User: The target is a bacterial rRNA (guanine-N(2)-)-methyltransferase.

Target sequence: MCSPALHWILARFFLQHLPHDIEGEIVDLGCGNGVIGLQALEQNPQAEVLFVDESYMAVASSQLNVELNRPQDLACCQFRVNNVLSGFPSDRLHAVLCNPPFHQQHAVTDHLAWQMLRDAKRCLQYGGELRIVGNRHLGYHQKMKKLFGNCELVASNAKFVVLRSVKLR

Starting minibinder: NSESSEEEKKKVKEFLKRLIKKLDEFIKELSGEEKEEAKELKKLVKEFKKSEKSYNFKELFKKARKYPKVYPLFVFLSMDIMMEMLQ

Predicted complex (target, then binder):
């Protein structure tokens, strides 16, 4: 279960620990209101950002967010309604940024968590990274290490972690 | 057309009402300069709502940037409310 205050605090923590100087394609996976992808544009001026969510309303909100806050970057953005990254080309993305959805269903099922991780790995180029924020107790570190063979703790606090895995193989 | 414009004004007024309510909830939990900036931002939103002019959101966001400690929260809340109202 996620209150609005908790949803904001989690997003704020992730915003503080996003990558810099990525060139190429970054996906804001499960983009919601678009704040993660918006900050990615700010910190990665050479990147293109793809805002992806299963919700038409989330994608519309993300597009409006860029229009209101960084209209000069619209040409570097794509906005797509999609089931995770189904149908996206393999081995193309430089980074996938994910704040796993728990705001509407209060919990992410184990099956959905694995689908997100597998899709991200498939679509990342070699050397590309997956970066995830989540509750410390949700077990993403173990899943990411199993799937990618590596998982770095980028940041942590009492409640949350930011984790990073690189596609090496 | 004027009927579409009036319906749009009603939706904007509802959006601003919800935004003010959410800001009030967060202000109660803030302290220091963050709280003071949030109070000024709330005042800005209230004045924007009262203007009853064309409701230029780009101008609202531009003015809100003057409060950098709470601008990220303002963006987060605004875009969440807009997303909810698109349904």
């Amino acid at each position: 279960m996620c209150s609005p205050a908790l949803h904001w605090i989690l997003a704020r923590f992730f915003l503080q620990h996003l990558p810099h100087d990525i060139e190429g394609e970054i996906v804001d996976l499960g983009c919601g209101n678009g704040v993660i992808g918006l900050q990615a544009l700010e910190q990665n001026p050479q990147a293109e950002v793809l805002f992806v969510d299963e919700s038409y309303m989330a994608v519309a909100s993300s597009q409006l967010n860029v229009e209101l806050n960084r209209p000069q970057d619209l040409a570097c953005c794509q906005f797509r309604v999609n089931n995770v990254l189904s149908g996206f080309p393999s081995d193309r993305l430089h980074a996938v940024l994910c704040n796993p959805p728990f705001h509407q269903q209060h919990a992410v099922t184990d099956h959905l968590a694995w689908q997100m991780l597998r899709d991200a790995k498939r679509c990342l180029q070699y050397g590309g990274e997956l970066r995830i924020v989540g509750n410390r107790h949700l077990g993403y570190h173990q899943k990411m290490k199993k799937l990618f063979g590596n998982c770095e703790l980028v940041a942590s606090n009492a409640k949350f972690v930011v984790l990073r895995s690189v596609k090496l193989r | 057309n004027s009927e579409s414009s009036e319906e749009e004004k009603k939706k904007v007024k509802e959006f601003l009402k919800r935004l003010i309510k959410k800001l009030d909830e967060f202000i109660k939990e803030l302290s220091g300069e963050e709280k003071e900036e949030a109070k000024e931002l709330k005042k800005l939103v209230k004045e924007f709502k009262k203007s009853e002019k064309s409701y230029n959101f780009k101008e609202l966001f531009k003015k809100a940037r003057k409060y950098p400690k709470v601008y990220p929260l303002f963006v987060f809340l605004s875009m969440d409310i807009m997303m909810e109202m698109l349904q």

All structures and binding outcomes here are predictions from modelled interfaces, not measurements.

The binder's M83 rests against target G32, M57, A58 and S61. What's M83P likely to do to binding?

Reply: Likely diminish it. Of those partners, proline keeps only S61, and binder L86 loses target M57. Proline is short and probably distorts the fourth helix.

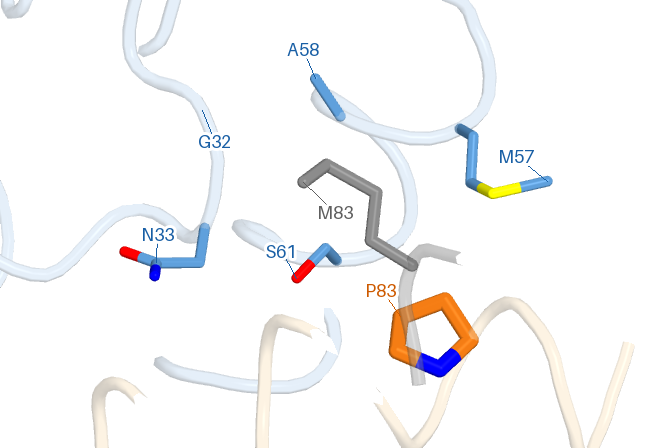
M83P near target M57, A58 and S61, with the old side chain gray, the new one orange and target residues blue. Each close-up shows one of several predicted models, with close polar atoms joined by dashes; a bond that most other predictions lack is treated as absent in the text.

User: Does M83K, at that same spot, do anything to binding?

Reply: Yes, it is predicted to weaken it. Lysine still reaches target M57, A58 and S61 but misses G32. The patch seems to prefer a long, uncharged side chain.

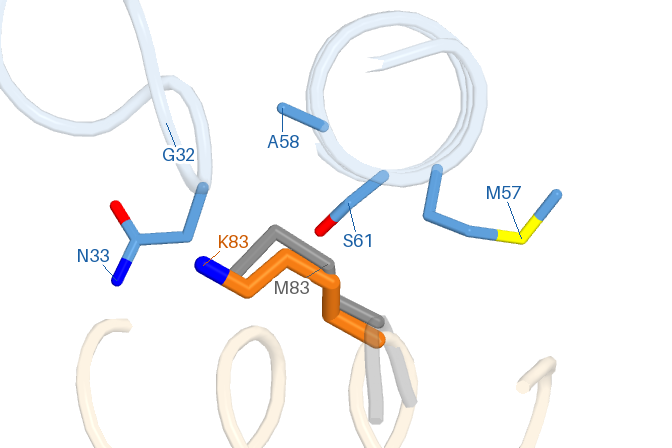
M83K near target G32, M57, A58 and S61.

User: Binder F61 lies against target L68 and N69, V75 grazes V35, N65 and N69, and L86 meets M57. Should a mutant with F61A, V75I and L86D bind worse than the parent?

Reply: Yes, far worse by prediction, with no reliable placement on the target. Removing two hydrophobic contacts could explain it, but the three effects can't be separated.

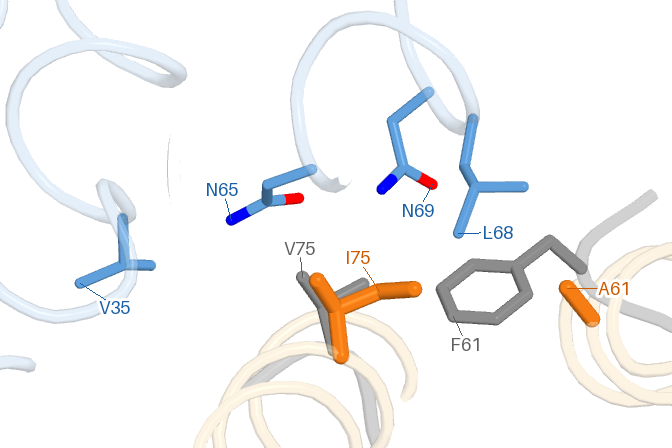
V75I and F61A near target V35, N65, L68 and N69.

User: Binder F26 touches target A5 and W8. Could F26Y cost some grip?

Reply: No, the modelled grip stays about the same. Tyrosine keeps both contacts, adds target P4 and hydrogen-bonds to its backbone, without evident benefit. The parent stays.

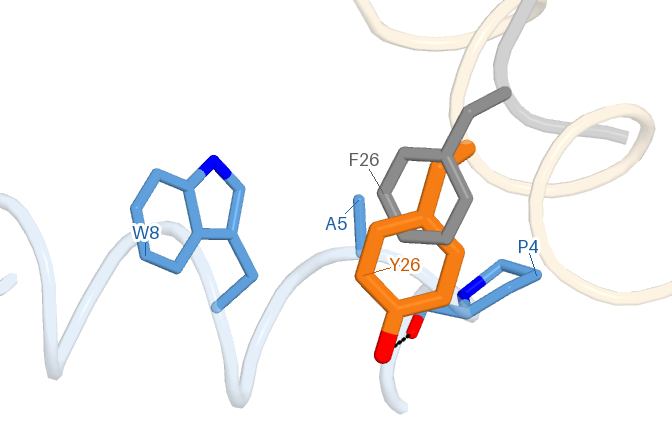
F26Y near target P4, A5 and W8.

User: Binder P72 only brushes target W8. Would you expect P72L to help engagement?

Reply: Yes, it should help. Leucine reaches target L15 and Q39, probably burying surface that proline leaves uncovered, which appears to outweigh a few contacts lost elsewhere. This mutant becomes the parent.

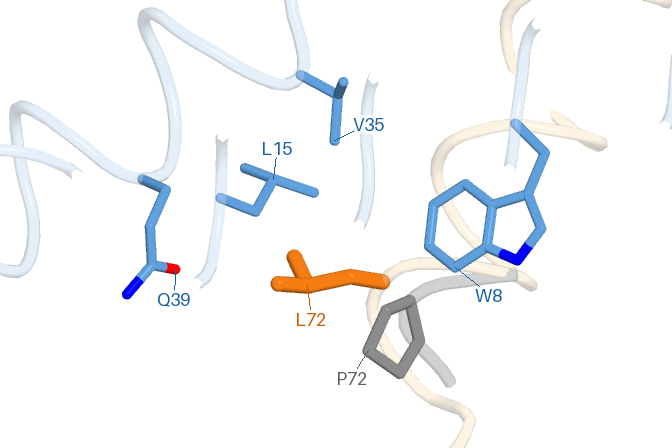
P72L near target W8, L15, V35 and Q39.

User: Binder F57 skims target L68, and Y71 hydrogen-bonds to N69. Binder M79 nestles among target N33, L64, N65 and L68, its backbone bonding to S61. Do F57Y, Y71F and M79Q together improve affinity?

Reply: No, predicted affinity drops sharply, and no dependable complex emerges. Y71F removes a bonding hydroxyl and M79Q puts a polar group beside two target leucines, though neither is tested alone.

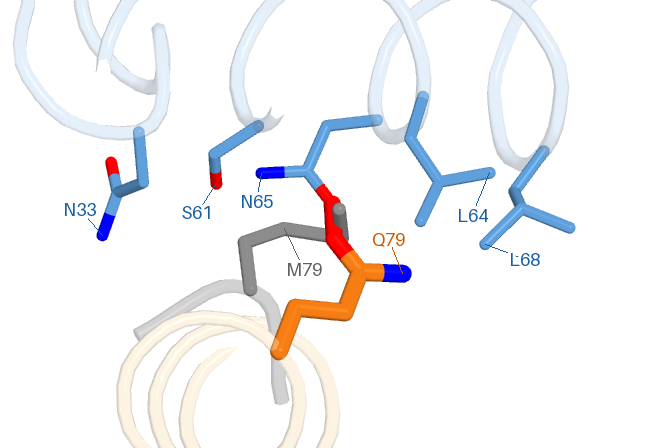
M79Q near target N33, S61, L64, N65 and L68.

User: Binder F76 sits against target H7, W8, A11, N33 and V35. What's F76H likely to do?

Reply: Likely very little. Histidine keeps target H7 and W8 and hydrogen-bonds to N33, perhaps offsetting the lost nonpolar contact. The parent keeps phenylalanine.

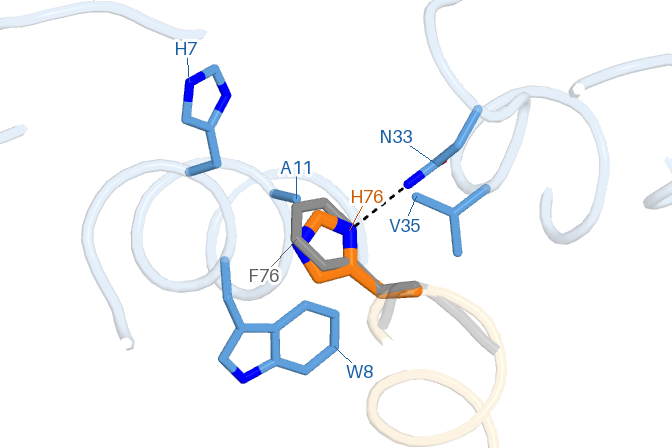
F76H near target H7, W8, A11, N33 and V35.

User: Binder K69, in a loop, has no lasting target contact. Does K69G affect binding at all?

Reply: Yes, it is predicted to strengthen it. Glycine makes no steady contact either, so contacts don't explain the gain; it may ease the turn into the fourth helix. K69G joins P72L in the parent.

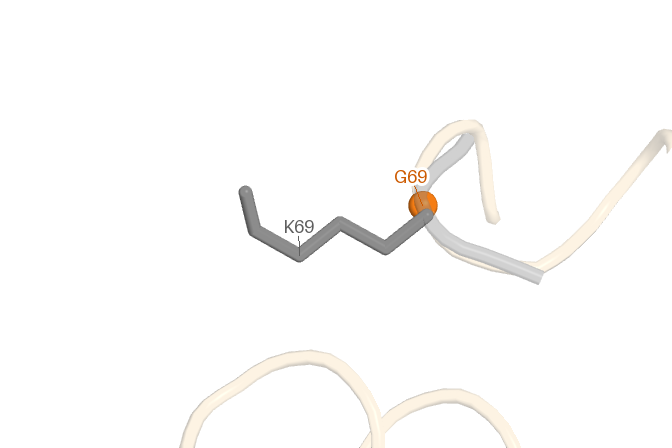
K69G, with no target residue close enough to draw.

User: Binder R65 hydrogen-bonds to the backbone of target N69 and lies near the like-charged R70. Should R65F bind worse than the parent?

Reply: Yes, it should bind far worse. Phenylalanine finds no stable partner, binder F61 loses target L68, and binder Y71 loses its bond to N69. Arginine's bond seems to anchor this region despite the nearby positive charge.

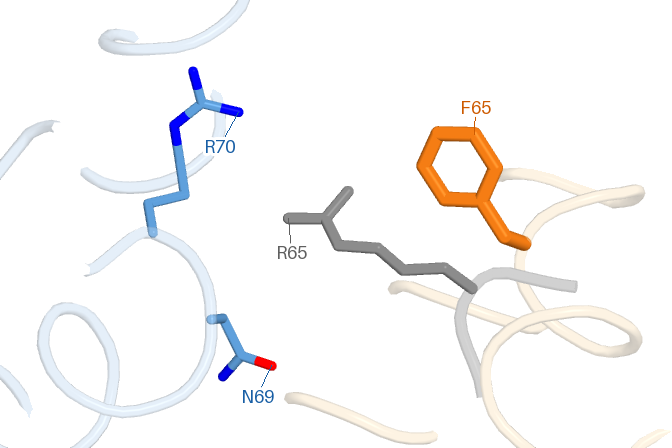
R65F near target N69 and R70.

User: Binder L86 leans on target M57. Could L86W loosen the grip?

Reply: No, the computed grip is about unchanged. Tryptophan makes no lasting contact, while binder Q87 picks up M57, suggesting that leucine is dispensable here. The mutation isn't kept.

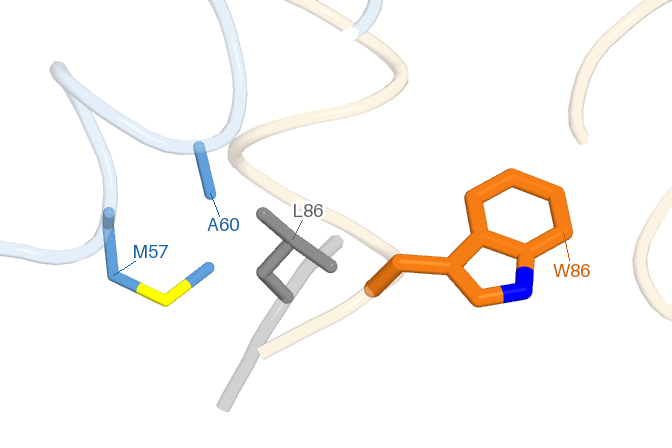
L86W near target M57 and A60.

User: Binder K58 just reaches target E67 and L68. Would you expect K58I to help?

Reply: No, predicted engagement seems unaffected. Isoleucine settles against target L68, but this contact may be too peripheral to matter. The parent stands.

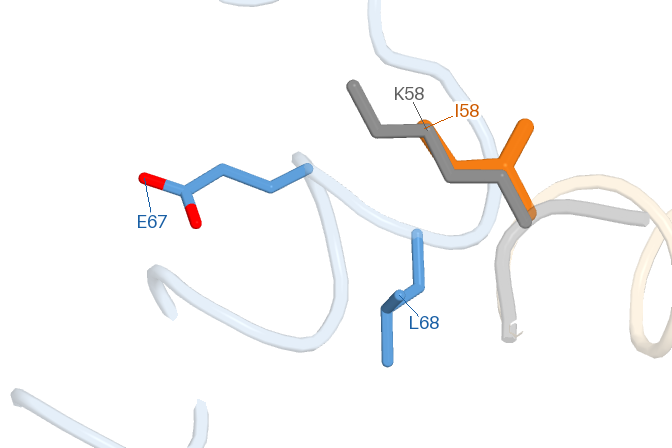
K58I near target E67 and L68.

User: Binder D80 starts out hydrogen-bonded to target N33. Does D80L improve affinity?

Reply: No, predicted affinity falls steeply. Leucine touches target P4 instead, and its side chain cannot hydrogen-bond, so it probably leaves a polar spot unsatisfied.

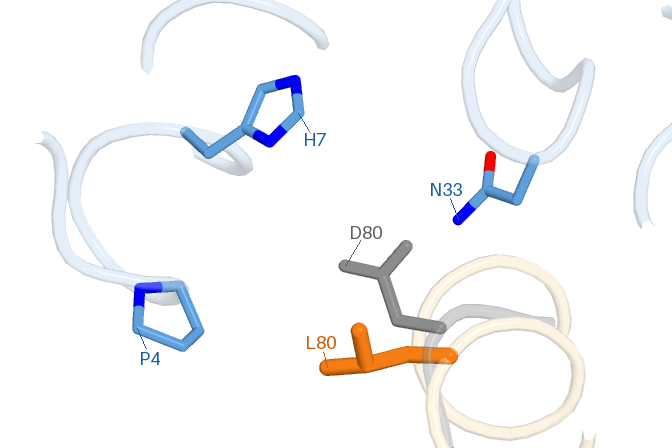
D80L near target P4, H7 and N33.

User: Binder L72 contacts target L15. What's L72I likely to do?

Reply: Likely diminish binding. Isoleucine touches target W8, as proline faintly did, and misses L15. Branching nearer the backbone seems to deny it leucine's reach.

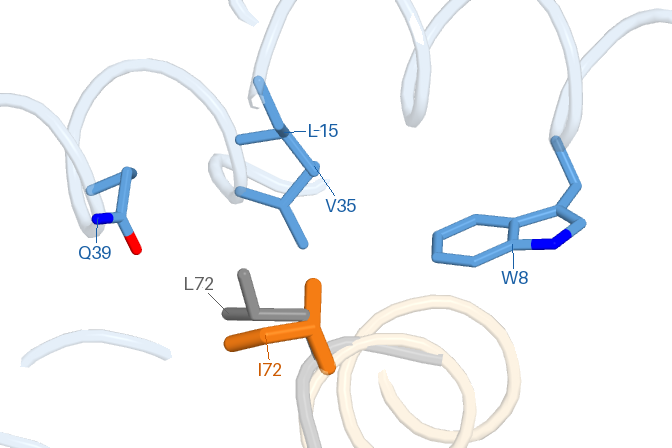
L72I near target W8, L15, V35 and Q39.

User: Binder V75 now sits snugly against target N69. Does V75H do anything?

Reply: Yes, it greatly weakens predicted binding. Histidine hydrogen-bonds to target N65 and N69, yet binder F61 loses L68 and N69, and binder R65 loses its bond to N69's backbone. The larger ring probably pushes these neighbours off the target.

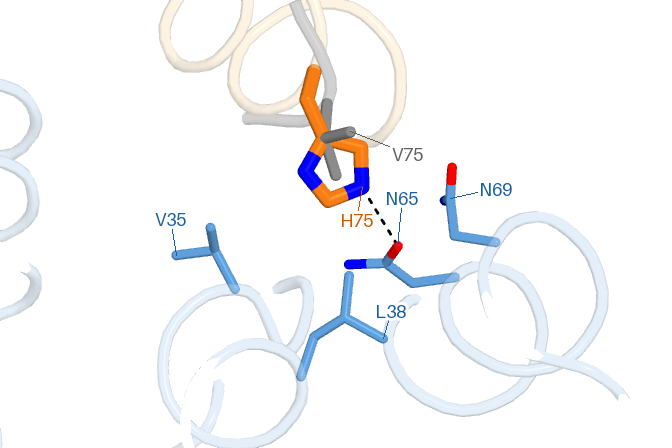
V75H near target V35, L38, N65 and N69.

User: Binder R65 and Y71 both bond to target N69, and binder L73 rests on target W8. Should R65Q, Y71F and L73V together bind worse than the parent?

Reply: Yes, far worse in the model, which finds no convincing arrangement. Both bonds to N69 are at risk and valine offers W8 less surface, but no single mutation can be blamed.

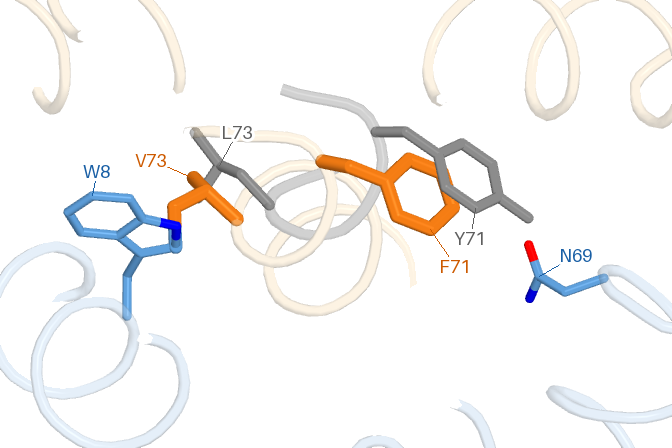
L73V and Y71F near target W8 and N69.

User: In the current parent, F76 touches target H7, W8 and A11. Could F76L cost some grip?

Reply: Yes, the predicted grip loosens greatly, leaving the binder's position uncertain. Since histidine is tolerated, this site seems to need a flat aromatic ring more than hydrophobicity alone.

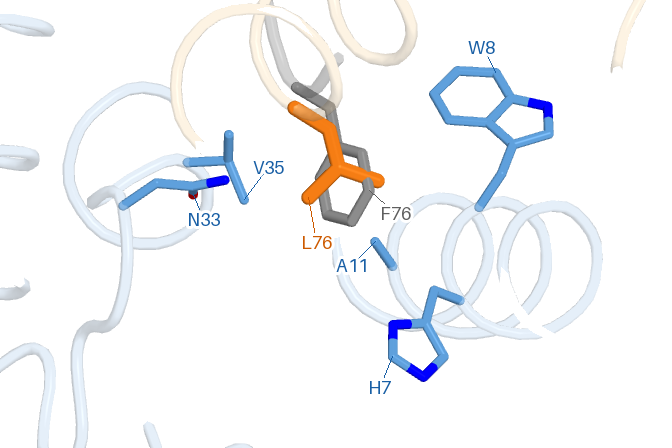
F76L near target H7, W8, A11, N33 and V35.

User: Binder F26 touches target A5 and W8, E34 forms a salt bridge with R12, and V75 meets N69. Would you expect F26M, E34K and V75H together to help?

Reply: No, they should hinder engagement severely, and no trustworthy complex is modelled. V75H is already damaging alone, and E34K may add repulsion from target R12. This says little about F26M.

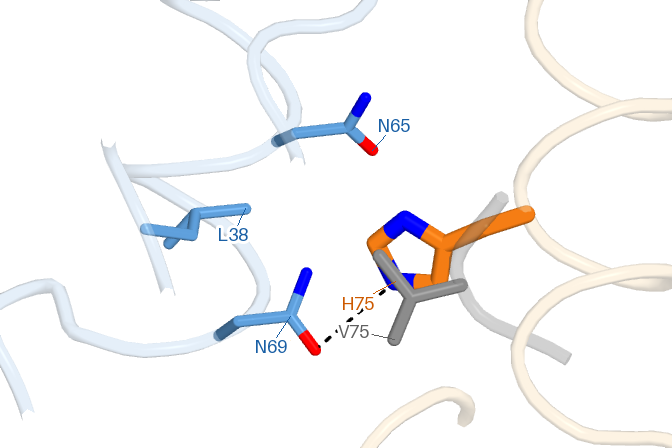
V75H near target L38, N65 and N69.

User: Binder F26 contacts target A5 and W8, E36 has no steady partner, and F76 contacts H7, W8 and A11. Do F26M, E36K and F76H together improve affinity?

Reply: Yes, predicted affinity improves. M26 lies against target P4 and W8, while K36 still has no partner. H76 keeps target H7 and W8 and bonds to N33 through both side chain and backbone. That pairing of ring contact and hydrogen bonding may help, but F76H alone is neutral in an earlier parent, so the credit stays with the set. All three are carried forward.

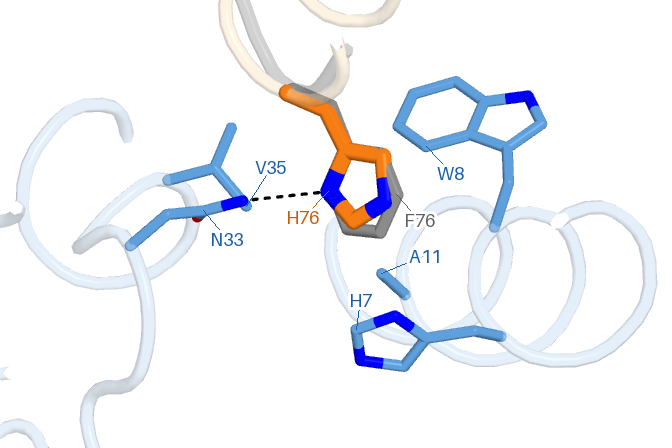
F76H near target H7, W8, A11, N33 and V35.

User: Which design is best overall?

Reply: That mutant, carrying F26M, E36K, K69G, P72L and F76H. It is predicted to bind far better than the starting design, with a confidently modelled interface.

Final sequence: NSESSEEEKKKVKEFLKRLIKKLDEMIKELSGEEKKEAKELKKLVKEFKKSEKSYNFKELFKKARKYPGVYLLFVHLSMDIMMEMLQ

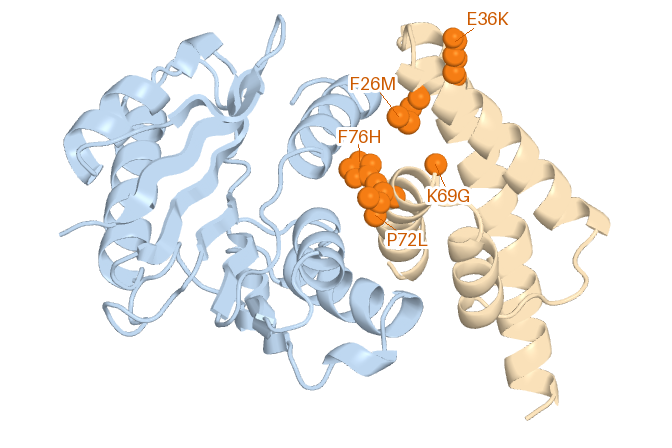
The final complex, with the target pale blue, the binder pale orange and side chains that differ from the start as orange spheres.

User: What does this target want from a binder?

Reply: The predictions favor a largely hydrophobic fourth helix with well-placed polar support. On the binder, that means leucine at 72 reaching target L15, an aromatic ring at 76 against target H7 and W8, and methionine at 83 by target M57 and S61. Binder M26 and L73 also cover target W8, and M79 and M82 cover target L64, though none is varied alone.

Around target N69, they favor a compact residue at binder 75 and a hydrogen bond from binder R65, alongside F61 and Y71. Aspartate is preferred to leucine at binder 80, although its bond to target N33 is not evident in the final model. Binder E34 and E37 pair with target R12, and glycine suits the loop at 69.

Binder positions 58 and 86 tolerate the single swaps tried. The predictions argue against proline or lysine at 83, isoleucine at 72, leucine at 76, phenylalanine at 65, and bulk at 75, even when it brings new hydrogen bonds.